# Side-chain substitutions in a minibinder against a Wolbachia lipase family protein

The target was a lipase family protein from Wolbachia, or possibly one domain of it.

Target sequence: MYKTRAELISEGYEIIPFGNSFEKDAGHVFIKGKEITIAYHGTRLSQSFNDGITDINVLFATSEFLPEGGRIHCGFYNSFMDSWPNLYGILKSHAEKQGSEIKDFKINLTGHSMGGAIAKIAALCLNKTEGAEDVHVATFGDPRVFDLTASEFYNDVLQEKNH

Starting minibinder: QSSSISIQEYEDEDGNEWVVVTFGDEDVPPEPDPEELEDVDVDDDDISFVLTGEYNGNPYIRVIWVRPSSNQ

The two are predicted to dock like this:
């Protein structure tokens, strides 16, 4: 049976939007008990460019949570970083309220198109910086976000389903 | 015991494309009835919303995207 926002809240869900420090809604966090579900906004079919994707960002960047030589698409990495401080703060604050660490939760991440690419980066970041191992990723329509080295690293540490 | 993930796509009678992602236990529910989706309130995001429930005693959470038809 499908639920409204009010019904979800009455069942004990917390529903927390997150964005960057400046403007855009990046997604929502849904929390109940020890399960966290993070849904990144998919771009509407005509609006992917407004979510930080540009041709100038087709180059790859390095990151501290990747192995040496691994690279992430710069545009998606920048978009991930735009929302990460807010998202991380939500996750950290919630875990502390429960006397837990982020790694103690089951974490589901999902997203469409650019949101899917960002969800993959978030999953890897949570695994590498917080030690989260119970991480499940479901994305669809998402573009390539990792080079071969980073992809092999990602696939080695995370399980996912793609379309 | 492992979590399961499903991703299901379909088109409604008006040509809108739906994508349903389900996170749950081994007993993941079947595809939602399109009529059930018509009653779901679109939240702060016109392309995604969330549903929860139980199937054979196993809880699940669904994240749903609706992509408007290409005819405007």
């Amino acid at each position: 049976m499908y639920k409204t926002r009010a019904e979800l809240i009455s069942e004990g869900y917390e529903i927390i939007p997150f964005g960057n420090s400046f403007e855009k809604d990046a997604g929502h966090v849904f929390i109940k008990g020890k399960e966290i579900t993070i849904a990144y906004h998919g771009t509407r079919l005509s609006q992917s460019f407004n979510d930080g994707i540009t041709d100038i960002n087709v180059l790859f960047a390095t990151s501290e949570f990747l192995p040496e030589g691994g690279r992430i698409h710069c545009g998606f990495y920048n978009s991930f970083m735009d929302s990460w401080p807010n998202l991380y703060g939500i996750l950290k604050s919630h875990a502390e309220k429960q006397g837990s660490e982020i790694k103690d939760f089951k974490i589901n991440l999902t997203g469409h198109s650019m949101g899917g690419a960002i969800a993959k980066i978030a999953a890897l970041c949570l695994n590498k910086t917080e030690g989260a191992e119970d991480v499940h990723v479901a994305t669809f329509g998402d573009p390539r976000v990792f080079d071969l080295t980073a992809s092999e690293f990602y696939n080695d540490v995370l399980q996912e389903k793609n379309h | 015991q492992s979590s399961s993930i499903s991703i299901q796509e379909y088109e409604d009678e008006d040509g809108n494309e739906w994508v349903v992602v389900t996170f749950g236990d081994e007993d993941v529910p079947p595809e939602p009835d399109p009529e059930e989706l018509e009653d779901v309130d679109v939240d702060d995001d016109d392309i995604s919303f969330v549903l929860t429930g139980e199937y054979n005693g196993n809880p699940y959470i669904r994240v749903i995207w609706v992509r408007p038809s290409s005819n405007q």

All structures and binding effects described here were computed, not measured.

## E9D/V21M/I61L

E9D/V21M/I61L gave a large predicted loss, with no reliable binding mode. In the starting design, the first parent, the binder's strand residues E9, V21 and I61 touched target H163, F140 and Y13/T37, respectively. Methionine may have crowded target F140, but no substitution was tested alone.

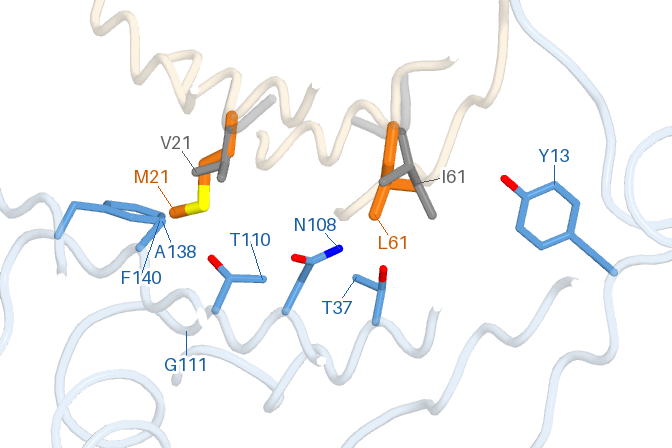
V21M and I61L overlaid on the parent's pose near target Y13, T37 and F140, with old side chains gray, new ones orange and target residues blue. The close-ups each come from a single predicted structure, whose polar contacts are dashed; only those that persist from model to model count as bonds in the text.

## E9L/F23Y/R67Y

Predicted binding was much weaker with E9L/F23Y/R67Y, and the complex was uncertain. Binder F23 had rested on target T37, N108, T110, H136 and A138, while binder R67 hydrogen-bonded to target H112. Tyrosine at 23 added a hydroxyl for which that site may have lacked room.

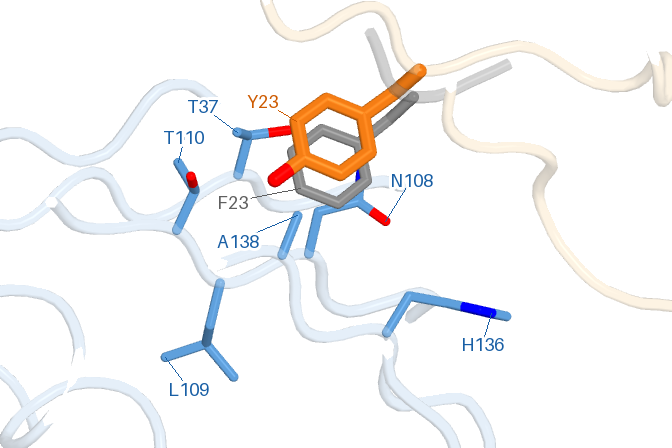
F23Y overlaid on the parent's pose near target N108, T110 and H136.

## F23I/P32F/W65I

F23I/P32F/W65I was predicted to impair binding severely and could not be placed reliably. It removed two aromatic side chains, including W65, which had covered target T110, G111, H112 and F140. Branched isoleucine presumably matched a flat ring's footprint poorly. Binder P32, in a loop, had made no lasting contact.

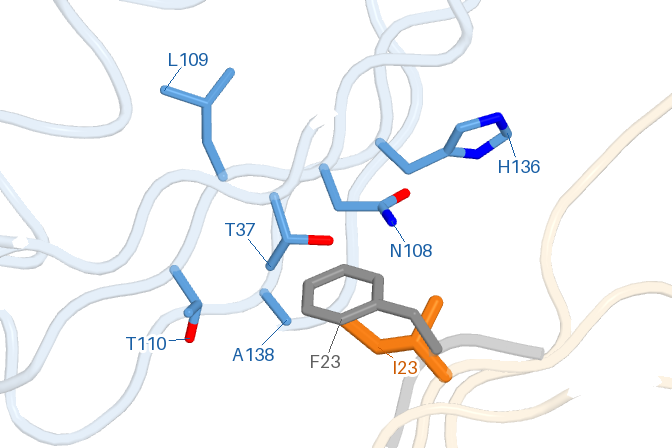
F23I overlaid on the parent's pose near target T110, H136 and A138.

## E9L/R67E

E9L/R67E left predicted binding essentially unchanged, and the parent was retained. Binder L9 lost the contact with target H163, while E67 touched and hydrogen-bonded to target H112 despite the charge reversal. Histidine can donate or accept hydrogen bonds, which may explain this tolerance.

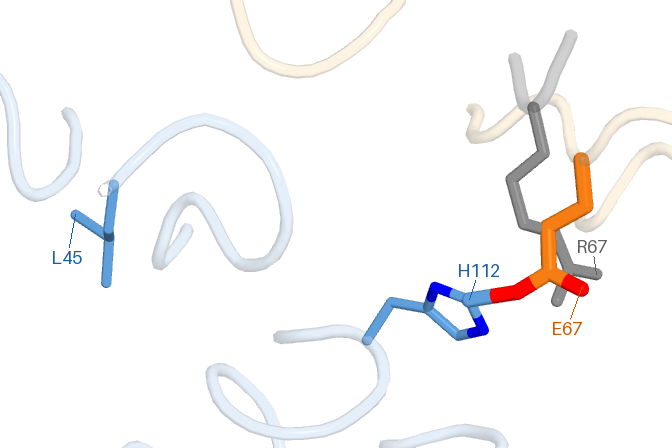
R67E beside target L45 and H112.

## L37K/D46G/W65M

A large predicted loss accompanied L37K/D46G/W65M, leaving no dependable complex. Glycine removed the binder's acidic loop contact with target R44, and methionine reduced the side chain beside target F140. Helical L37 had no steady target contact, although lysine there might have disturbed the binder's fold.

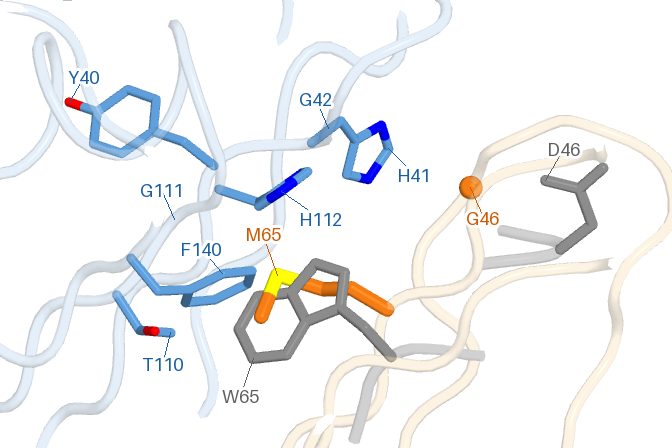
W65M and D46G, with target H41, H112 and F140 among the residues shown.

## I5L/F23N

With I5L/F23N, predicted binding was far weaker and the pose unresolved. Binder I5 had touched target H136 and K161, with a backbone hydrogen bond to the latter. Leucine preserved its hydrophobicity, so exchanging the F23 ring for a small polar amide seemed the likelier cause.

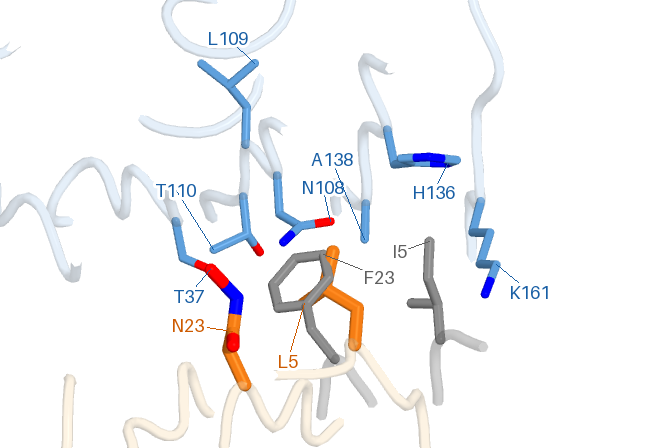
F23N and I5L near target T110, H136 and K161.

## V40L/V50P

V40L/V50P was predicted to improve binding and became the parent. The binder's loop residue 40 lost its contact with target Y2, and strand residue 50 kept target F30 but released L8. The backbone hydrogen bond from binder T52 to target K3 also disappeared. These losses did not explain the gain; proline may have stiffened a favorable backbone conformation.

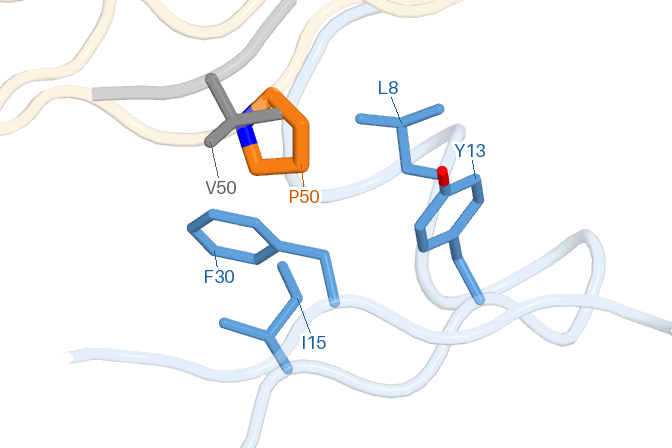
V50P near target L8, Y13, I15 and F30.

## I61R/N71Q

I61R/N71Q produced a large predicted loss and no trustworthy pose. Binder N71, near the chain end, had no stable contact, whereas I61 lay against target Y13 and T37. A long, charged arginine probably suited that contact poorly.

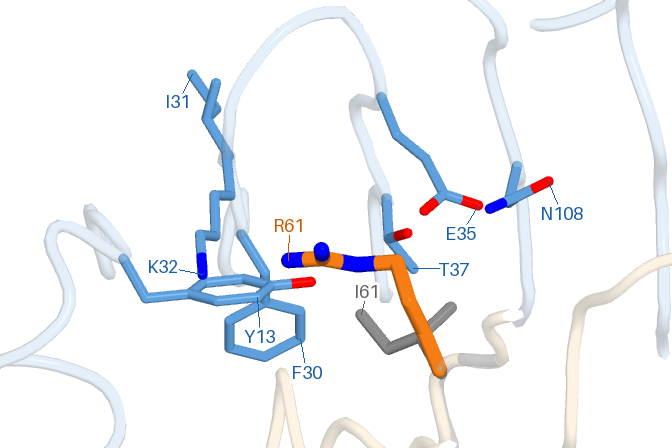
I61R overlaid on the parent's pose near target Y13, F30 and T37.

## P50G/W65L

Predicted binding fell sharply with P50G/W65L, and no clear arrangement emerged. Glycine removed the binder's ring against target F30 and freed the backbone, while leucine offered target H112 and F140 less surface than tryptophan had. Either could have contributed.

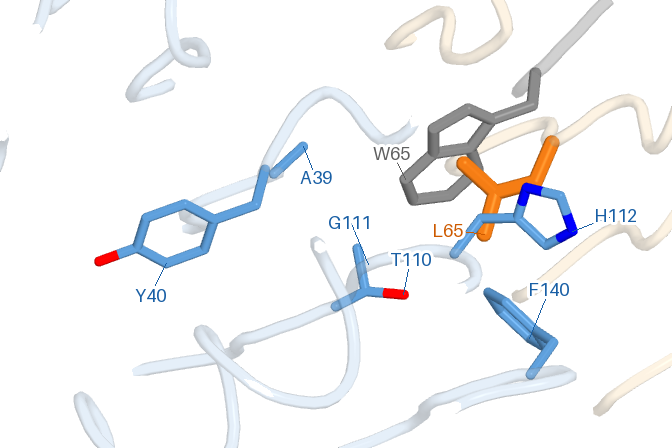
W65L near target T110, H112 and F140.

## D45G/I61H

D45G/I61H was also predicted to impair binding greatly, leaving the pose in doubt. It removed a salt bridge between the binder's loop and target R44 and put a polar ring beside target Y13 and T37. Together with the leucine and arginine variants, this suggested a preference for isoleucine's shape at binder position 61.

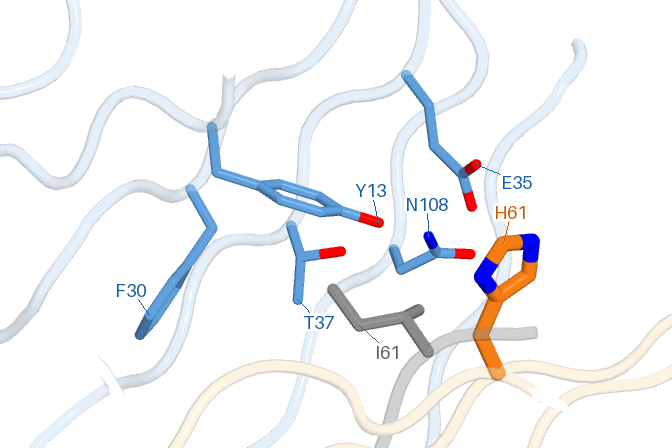
I61H near target Y13, F30 and T37.

## V19L/V21A/R67I

Predicted binding was stronger with V19L/V21A/R67I, which became the parent. Binder L19 reached target H112 as well as F140, A21 still touched F140, and I67 settled against H112, which arginine had only grazed in the parent. Binder I5 gained target Q159 and E160, and binder I7 gained F140. Shrinking residue 21 while enlarging its strand neighbor 19 may have allowed a closer nonpolar fit.

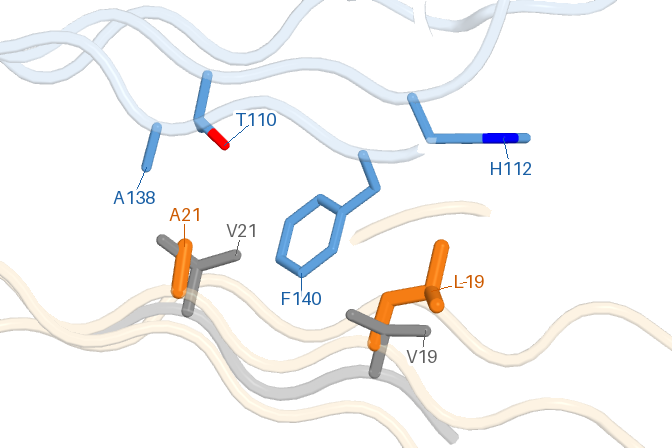
V21A and V19L near target H112, A138 and F140.

## F23S/E36N/L37F

F23S/E36N/L37F brought a large predicted loss, with no credible placement. Serine probably left a gap where binder F23 had covered target N108, T110 and H136 through A138. The other substitutions altered the binder's helix, where L37 had touched target Y2 and E36 had brushed it.

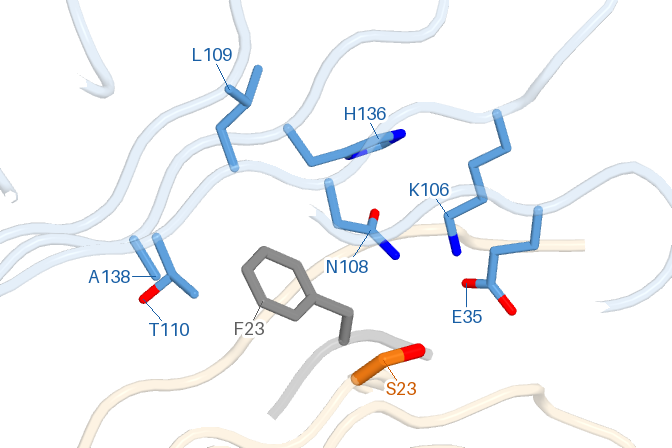
F23S overlaid on the parent's pose near target N108, T110 and H136.

## F23M/E36D/L51V

For F23M/E36D/L51V, predicted binding was far weaker and the geometry uncertain. Methionine kept binder position 23 hydrophobic but lacked the ring, suggesting that shape mattered too. However, the other substitutions shortened two binder side chains beside target Y2 and might have shared responsibility.

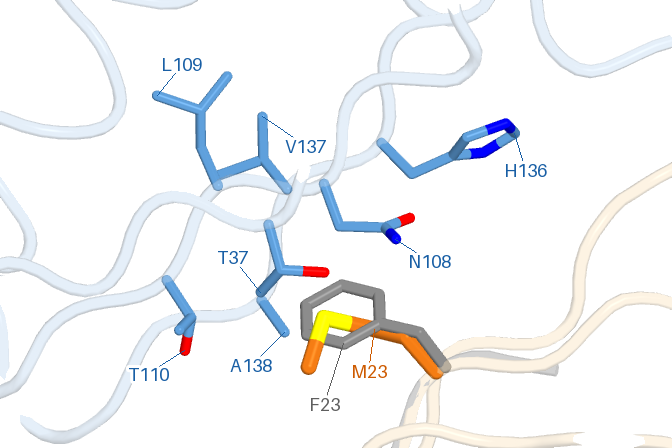
F23M near target T110, H136 and A138.

## I5V/R62F/V63T

A severe predicted loss followed I5V/R62F/V63T, with no well-defined complex. Valine trimmed the binder's contact surface for target H136 and Q159 through K161. Phenylalanine could not replace arginine's hydrogen bond to target Y2, and threonine brought a hydroxyl to the strand position facing target F30 and T110.

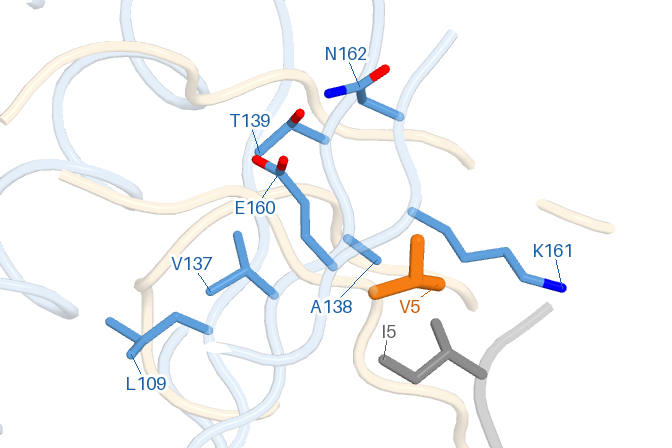
I5V overlaid on the parent's pose near target V137, E160 and K161.

## E9W/A21I/T52M

E9W/A21I/T52M was predicted to weaken binding greatly and lacked a convincing pose. All three binder side chains grew: residue 9 had hydrogen-bonded to target H163, 21 had touched target F140, and 52 had rested on target L8 and Y13. As with methionine earlier, crowding at 21 was plausible.

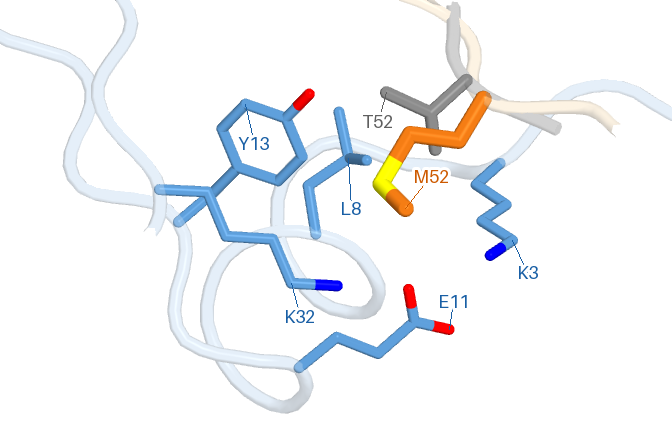
T52M near target K3, L8 and Y13.

## I5F/V20F/I67L

Predicted binding was weaker with I5F/V20F/I67L. Binder F5 kept isoleucine's contacts, F20 still only skimmed target F140, and L67 stayed on target H112. Elsewhere, new hydrogen bonds formed, but binder E9, L37 and I47 lost target F140, Y2 and H41, respectively. The added bulk may have shifted the fit, though the contacts gave no clear cause.

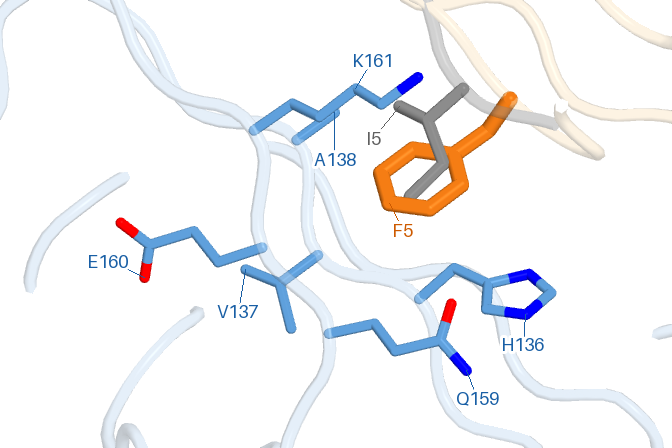
I5F near target H136, Q159, E160 and K161.

## S48I/F49Y/W65M

S48I/F49Y/W65M yielded a predicted gain and was carried forward. Where serine had grazed target A39 and H41, binder I48 lay against both and F30, and its backbone hydrogen-bonded to target R5. Binder Y49 made no steady contact, and M65 kept only target G111 and F140. The new nonpolar packing at 48 was the likeliest source of the gain. W65M had also appeared in a variant with a large predicted loss, so its own effect remained unresolved.

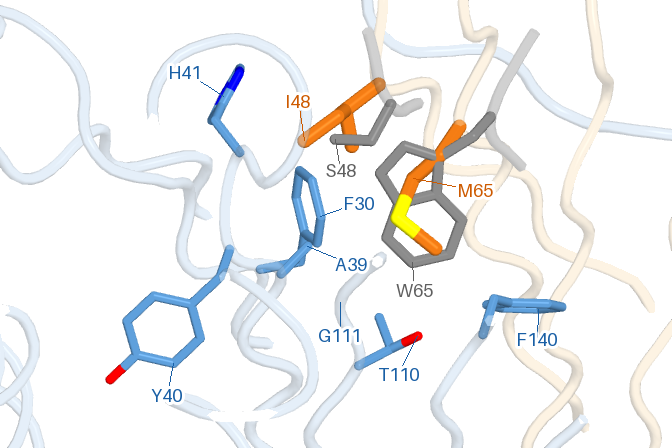
W65M and S48I near target F30, A39, H41 and F140.

## The resulting design

The best design combined V19L/V21A/V40L/S48I/F49Y/V50P/W65M/R67I. Its interface was modelled with confidence, and its predicted binding was much stronger than that of the starting design.

Final sequence: QSSSISIQEYEDEDGNEWLVATFGDEDVPPEPDPEELEDLDVDDDDIIYPLTGEYNGNPYIRVIMVIPSSNQ

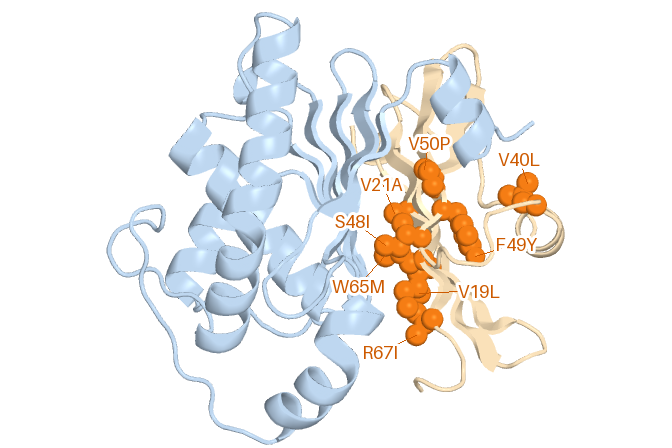
The final complex, with the target pale blue, the binder pale orange and side chains that differ from the start as orange spheres.

## What the predictions favored

The predictions favored largely nonpolar binder strands laid against the target's strands. Binder F23, over target T110, H136 and A138, and binder I61, against target Y13 and T37, appeared the most demanding: every variant replacing either gave a large predicted loss, though always alongside other substitutions.

Around target H112 and F140, the favored binder combination was L19, a small A21, M65 and I67, with I5 and I7 reaching the target's C-terminal residues. Binder I48 and P50 covered target F30, while binder L37, L51 and R62 engaged target Y2.

The predictions argued against bulk at binder position 21, polar or charged residues at 61, loss of phenylalanine at 23 and, more tentatively, glycine at 45, 46 or 50. Close nonpolar fit appeared to matter more than added size or extra hydrogen bonds.